Biochemist: The target is an RNase H type-1 domain-containing protein from Brassica oleracea: MTLPSIPGRWCFTDGSWKENDIFSGQGWLSTLEGFDRPLGARNVRACLSPLHVEIEALLWAMECMKNLRQFQVTFATDCSQLVKMVSEPEEWPAFANYLEDIKTLREGFTRSEIIYVPRTQNSRADSLARSVRKQSSFVVHMDQDLPKWFTDQYEYVV

The starting design is a 93-residue minibinder: MKKIKLKSKIKKSKLKALGKGEKLTSKDLDPEVQKAIKEAIPDIDLNIVLAQMSLSEDAPVNYKMRYPEDGVVLIIRVENGEIIVELEELEEN

Structure prediction before any mutation:
Amino acid sequence: MTLPSIPGRWCFTDGSWKENDIFSGQGWLSTLEGFDRPLGARNVRACLSPLHVEIEALLWAMECMKNLRQFQVTFATDCSQLVKMVSEPEEWPAFANYLEDIKTLREGFTRSEIIYVPRTQNSRADSLARSVRKQSSFVVHMDQDLPKWFTDQYEYVV
Amino acid sequence: MKKIKLKSKIKKSKLKALGKGEKLTSKDLDPEVQKAIKEAIPDIDLNIVLAQMSLSEDAPVNYKMRYPEDGVVLIIRVENGEIIVELEELEEN
Repeated sequence: MTLPSIPGRWCFTDGSWKENDIFSGQGWLSTLEGFDRPLGARNVRACLSPLHVEIEALLWAMECMKNLRQFQVTFATDCSQLVKMVSEPEEWPAFANYLEDIKTLREGFTRSEIIYVPRTQNSRADSLARSVRKQSSFVVHMDQDLPKWFTDQYEYVV
Repeated sequence: MKKIKLKSKIKKSKLKALGKGEKLTSKDLDPEVQKAIKEAIPDIDLNIVLAQMSLSEDAPVNYKMRYPEDGVVLIIRVENGEIIVELEELEEN
């Protein structure tokens, strides 16, 4: 694993969107060496686009970290466009409300970095998001343990 | 100190609203339950936690998180028209 050597807590995020699906999926996994690895997975009514679900997944992860009182976090996404949008919010008026929400949430963190990672380094969050998108009803899971429906259907790589 | 278990009955009007896509909020917890959670975890945003709860028949509704700074585990489930909240002392050092 050759992730950037940024110390401290990470939170990997991913969205999963498929045209004509009823649900979109959102997943996150947080890591800190020597500590528990909390995770989340939820589906929502299908978003307008893949980019919408990616930004909602990031927002949700930030809310969860704040609720867990983790205020120094590196957020990782495999969506390079999302990283650009956060750095240049004025260039993306269609997402202005989302980007303002991100800005407001960041004020509650003492350190919040939002960085790009390759998809191969984001497989855990991706698997969570895809699996929950495929559920037949609304599901939300936030725990240190993987949900039963995930372990019955997917191989989870630690 | 130990495990405590609290319940809040969801009002019939709210159950109907949930069936139409409304979400649970902190107002759906009895005041005593809200107080117990906030005394254990002062800065928790109960609206965020509760809004994400699911009543799926095929998957368990799961909120179970450790709060190490506060020394507790918070568990929330929704069953049979009730919000069930468990607060447990965190046993790991």

Where do they meet?

Structural biologist: The binder's second strand pairs with the target strand at Met142, and its third helix lies against the target helix bearing Glu63 and Asn67. Nearby target loops supply Asp36, Phe138 and Arg69. All structures and binding changes here come from computation, not measurement.

Biochemist: Each candidate mutates the binder and is compared with the reference, the best design so far. What about Ala59→Thr, in a loop touching target Trp149?

Structural biologist: It is predicted to be neutral, so the reference stays. Threonine rests on target Phe138 instead, while binder Gln52 loses its contacts with target Arg42 and Val140. Gains and losses may cancel.

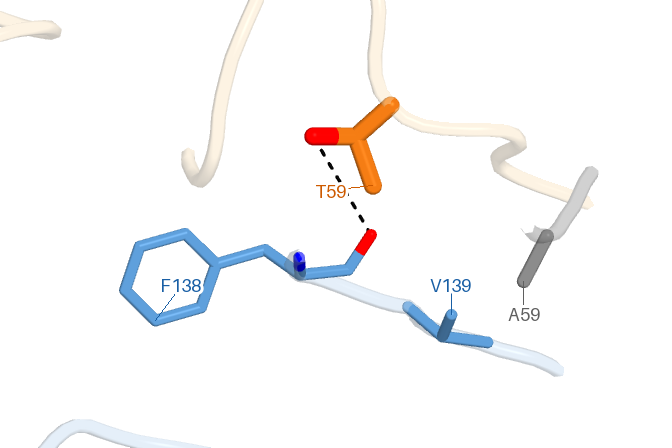
Ala59→Thr near target Phe138 and Val139, with the old binder laid onto the new pose, the old side chain gray, the new one orange and target residues blue. The close-ups each come from a single predicted structure, whose polar contacts are dashed; the text goes by what most predictions agree on, which may be fewer bonds.

Biochemist: And Arg66→Leu? This strand arginine forms a salt bridge with target Asp36 and a hydrogen bond with Gln144, packing against both.

Structural biologist: Predicted affinity is lower. No reliable binding mode emerges, but leucine can make neither polar interaction, which probably matters.

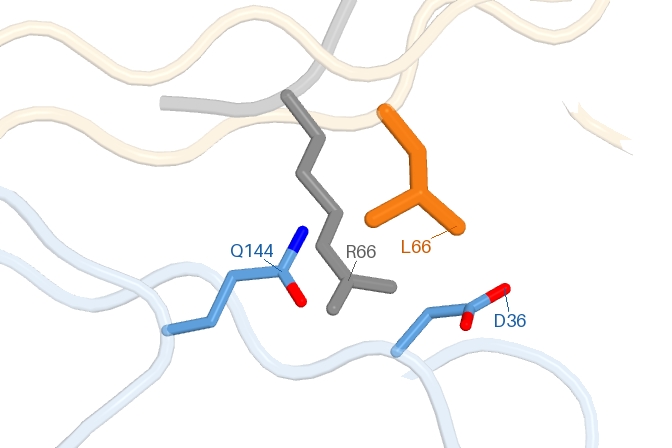
Arg66→Leu with target Asp36 and Gln144.

Biochemist: Loop residue Asp45 has a backbone hydrogen bond with target Asn67. How does Asp45→Gln fare?

Structural biologist: It is predicted to be deleterious, and the binder's placement becomes uncertain. A backbone contact doesn't readily explain that side-chain preference.

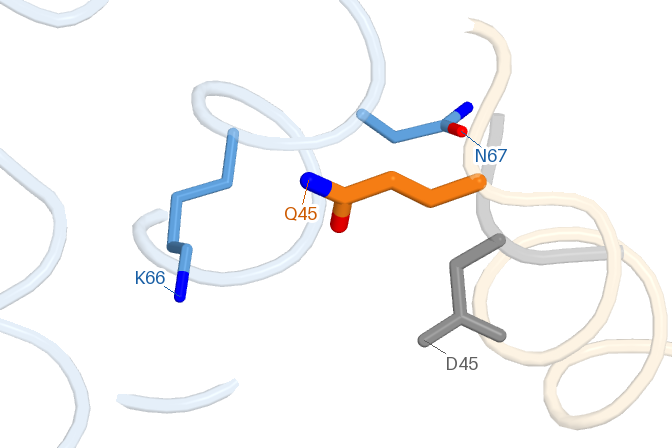
Asp45→Gln with target Lys66 and Asn67.

Biochemist: In the third helix, Ile48 leans on target Glu63. What does Ile48→Ser do?

Structural biologist: Predicted affinity is higher, making this the reference. Ser48 hydrogen-bonds to target Asn67, binder Val49 packs against that same residue, and binder Leu55 meets target Phe138 and Val140. Some contacts go, including Asp45's hydrogen bond. A small hydroxyl plausibly suits this polar stretch of target helix better than a branched hydrocarbon.

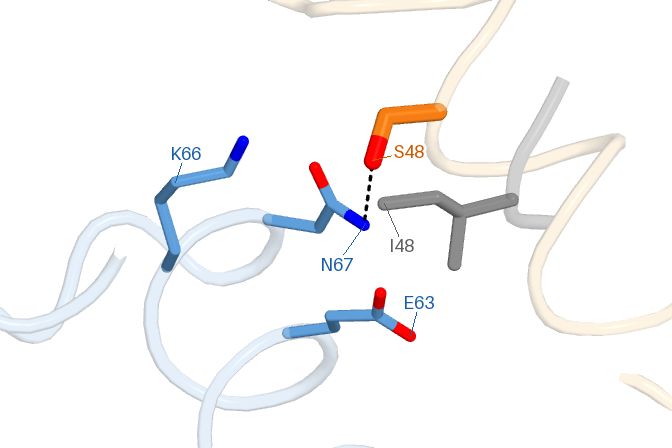
Ile48→Ser with target Glu63, Lys66 and Asn67.

Biochemist: Then Leu55→Asp, at the loop position now lying on target Phe138 and Val140?

Structural biologist: That is predicted to be deleterious. Aspartate only grazes Phe138, and salt bridges vanish between binder Asp43 and target Arg69 and between binder Glu57 and target Arg45. A negative charge may sit poorly beside this nonpolar patch.

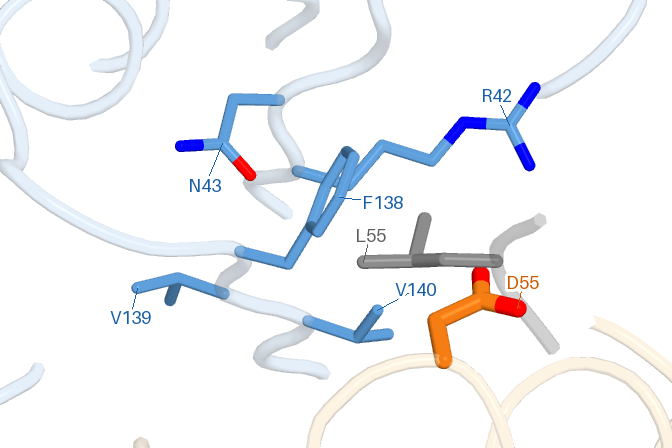
Leu55→Asp with target Arg42, Asn43, Phe138, Val139 and Val140.

Biochemist: Lys64 pairs its backbone with target Met142 and packs against Asp143. What happens with Lys64→Leu?

Structural biologist: Predicted affinity is much lower, with no dependable model of the complex. Leucine keeps the backbone groups, so the loss may involve the positive charge beside that aspartate.

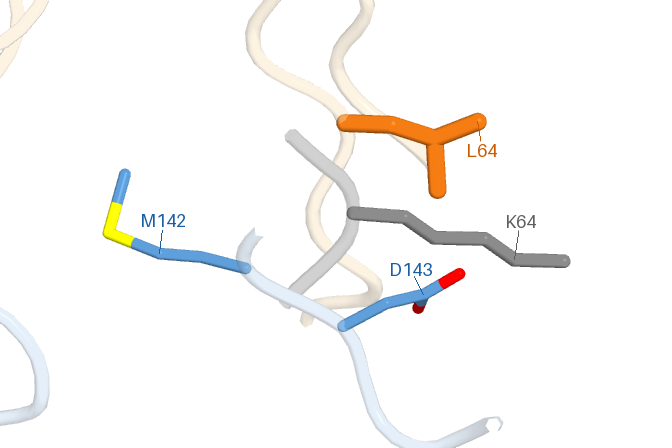
Lys64→Leu with target Met142 and Asp143.

Biochemist: What about Lys64→His, putting a polar ring by the same target residues?

Structural biologist: It is predicted to be strongly deleterious, and the docking is unresolved. Histidine is shorter and mostly uncharged at neutral pH, so polarity alone seems insufficient.

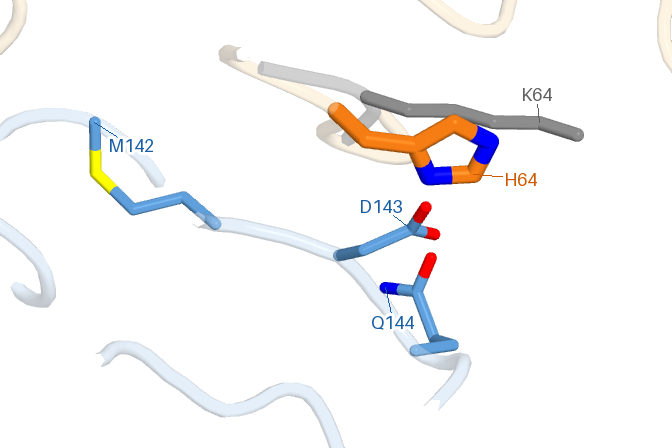
Lys64→His near target Met142, Asp143 and Gln144, with the variant laid onto the earlier design's pose.

Biochemist: How does Arg66→Leu do with Ser48 present? Here the arginine still contacts target Gln144 and forms its salt bridge with Asp36.

Structural biologist: Predicted affinity falls far below the reference, again without a trustworthy pose. Losing on both backgrounds suggests the charge pairing is important.

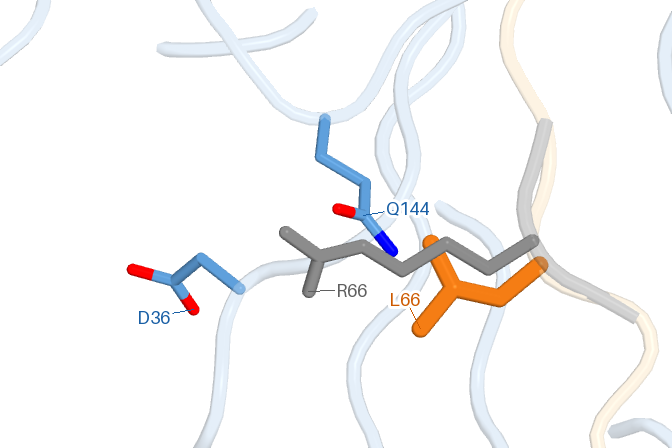
Arg66→Leu in the Ser48 design, with target Asp36 and Gln144.

Biochemist: And Lys64→Ala, trimming the side chain next to target Met142 and Asp143?

Structural biologist: Much lower predicted affinity, and no clear placement. Alanine is unlikely to clash, which points to the loss of something lysine supplies.

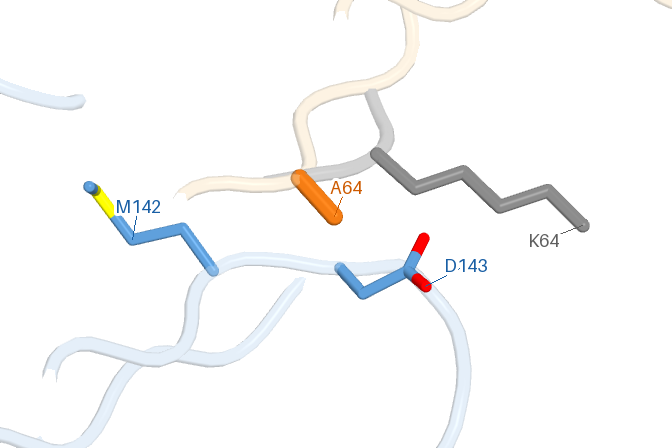
Lys64→Ala with target Met142 and Asp143.

Biochemist: Helix residue Gln52 now makes hydrogen bonds involving backbone with target Arg42, Trp60 and Cys64, and another with Asn67. It also packs against Cys64, Asn67 and Met142. What of Gln52→Phe?

Structural biologist: The mutation is predicted to be severely deleterious. The complex is too uncertain to read, but a rigid ring with no hydrogen-bonding groups may not fit this enclosed spot.

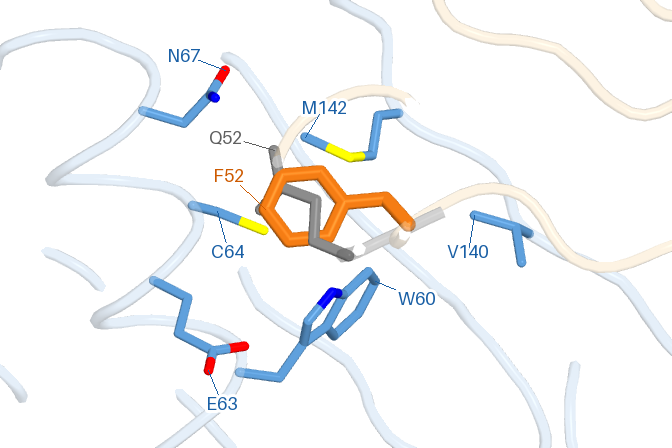
Gln52→Phe with target Trp60, Glu63, Cys64, Asn67, Val140 and Met142.

Biochemist: Isoleucine generally favors strands. How does Lys64→Ile fare opposite target Met142 and Asp143?

Structural biologist: Predicted affinity is far lower, with no convincing binding mode. Strand preference apparently cannot replace a long, charged side chain.

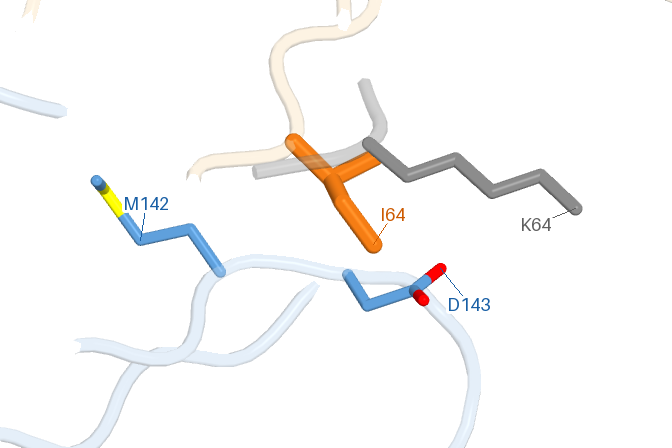
Lys64→Ile near target Met142 and Asp143, with the variant laid onto the earlier design's pose.

Biochemist: And Lys64→Phe, offering those target residues an aromatic surface?

Structural biologist: It too is predicted to be highly deleterious, leaving the pose in doubt. Nonpolar bulk seems no substitute for charge beside Asp143.

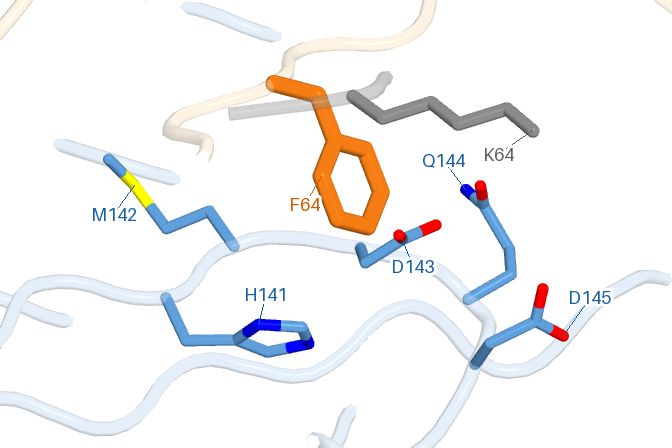
Lys64→Phe near target His141 through Asp145, with the variant laid onto the earlier design's pose.

Biochemist: Back to the leucine on target Phe138 and Val140: what does Leu55→Asn give?

Structural biologist: Much higher predicted affinity, so it becomes the reference. Asn55 stays against Val140 and hydrogen-bonds to the backbone of target Asn43, while binder Ser48 adds hydrogen bonds with target Lys66 and Asn67. Asparagine resembles aspartate in shape but is neutral and can donate a hydrogen bond, which may explain their opposite outcomes.

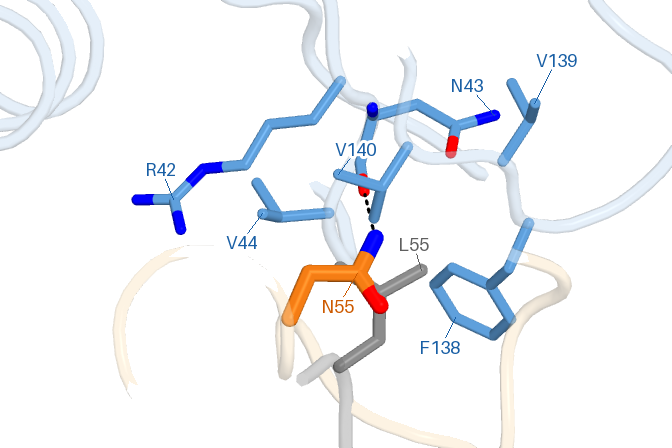
Leu55→Asn with target Arg42, Asn43, Val44, Phe138, Val139 and Val140.

Biochemist: What about Asn55→Gln together with Asn62→Ile? Asn55 has those contacts with target Asn43 and Val140, and strand residue Asn62 pairs its backbone with target Val140 and Met142.

Structural biologist: The pair is predicted to be strongly deleterious. Yet Gln55 keeps its contacts, adding a hydrogen bond to the target's Val139 backbone and packing on Phe138, and Ile62 keeps the strand pairing. The contacts don't explain the loss, and neither mutation can be singled out.

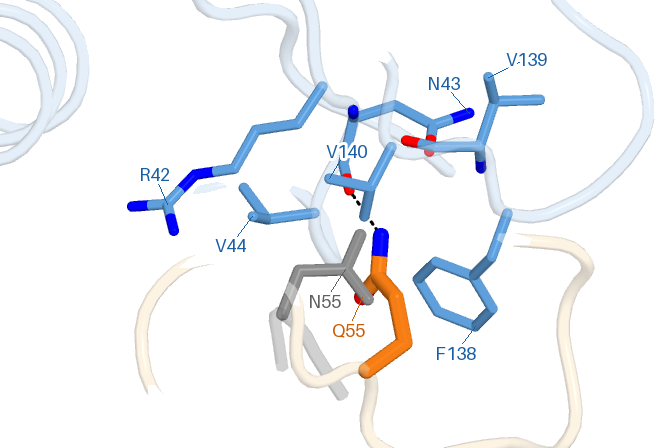
Asn55→Gln with target Arg42, Asn43, Val44, Phe138, Val139 and Val140.

Biochemist: And Gln52→Ser with Lys64→Arg? Gln52 hydrogen-bonds with target Trp60 and Asn67 and packs against Cys64, Asn67 and Met142. Lys64 still meets target Met142 and Asp143.

Structural biologist: Together they are predicted to be beneficial, and both enter the reference. Ser52 retains the hydrogen bonds while shedding the packing, and Arg64 reproduces lysine's contacts. Serine may ease crowding, and arginine preserves the positive charge, but their contributions cannot be separated.

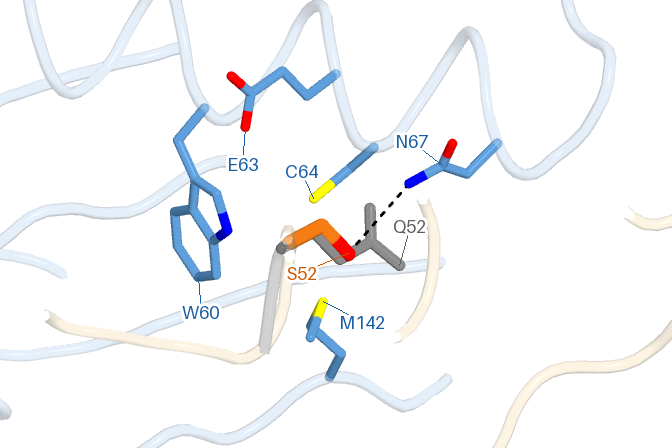
Gln52→Ser with target Trp60, Glu63, Cys64, Asn67 and Met142.

Biochemist: Strand residue Val61 sits against target Val140. How about Val61→Trp?

Structural biologist: Predicted affinity is far lower. Tryptophan still touches Val140 and gains no new partner. Its bulk may strain the fit, though the contacts show no cause.

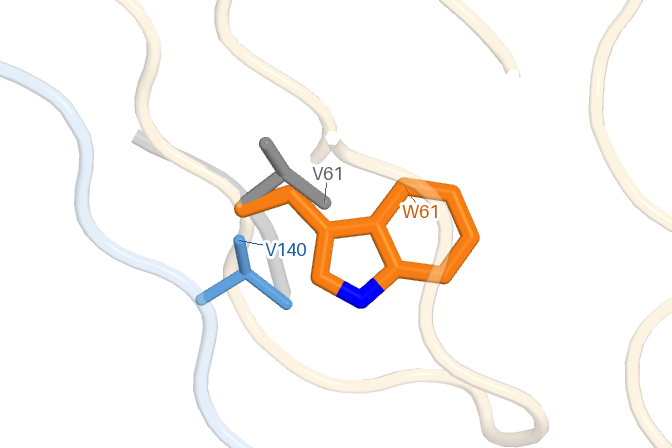
Val61→Trp with target Val140.

Biochemist: Farther along that strand, Tyr67 rests on target Leu68. What follows from Tyr67→Gln?

Structural biologist: It is predicted to be strongly deleterious. Gln67 hydrogen-bonds to target Arg69 and the Asn67 backbone, and other polar contacts appear. But the Leu68 contact goes, and binder Met65 leaves target Trp28, Pro38 and Asp143. The new bonds probably cannot repay that lost packing.

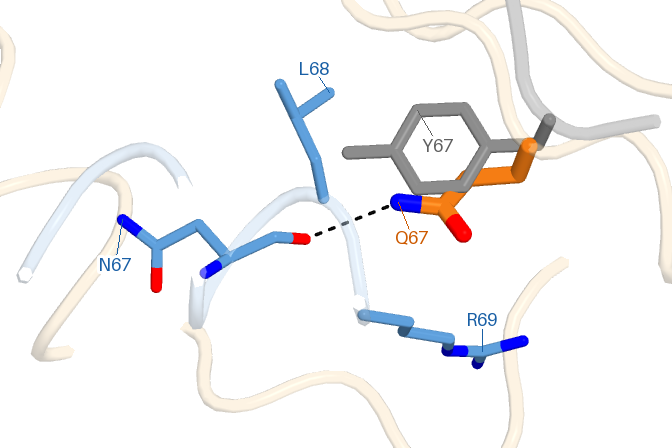
Tyr67→Gln with target Asn67, Leu68 and Arg69.

Biochemist: Which design is best overall?

Structural biologist: The one carrying Ile48→Ser, Gln52→Ser, Leu55→Asn and Lys64→Arg, with a confidently modelled interface and much higher predicted affinity than the start: MKKIKLKSKIKKSKLKALGKGEKLTSKDLDPEVQKAIKEAIPDIDLNSVLASMSNSEDAPVNYRMRYPEDGVVLIIRVENGEIIVELEELEEN

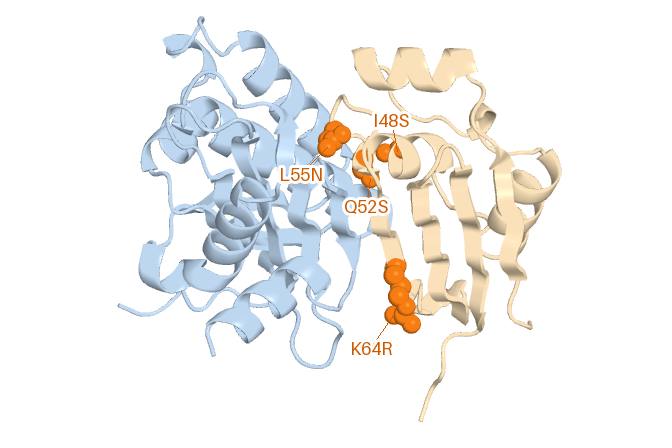
The final complex, with the target pale blue, the binder pale orange and side chains that differ from the start as orange spheres.

Biochemist: So what does this target want from a binder?

Structural biologist: The predictions favor a strand whose backbone, at binder positions 62 and 64, pairs with target Val140 and Met142. Along it they favor compact valine at 61, lysine or arginine at 64 beside target Asp143, and arginine at 66 for target Asp36. Binder Met65 and Tyr67 supply nonpolar packing around target Leu68.

On the helix, they favor small polar residues facing target Asn67: serine at 48, and serine at 52, though that appears only alongside Arg64. At loop position 55, they favor asparagine reaching the target's Asn43 backbone.

They disfavor uncharged replacements at 64 and 66, large aromatics at 52 and 61, aspartate at 55, glutamine at 45 or 67, and Gln55 combined with Ile62. Extra hydrogen bonds alone do not ensure higher predicted affinity.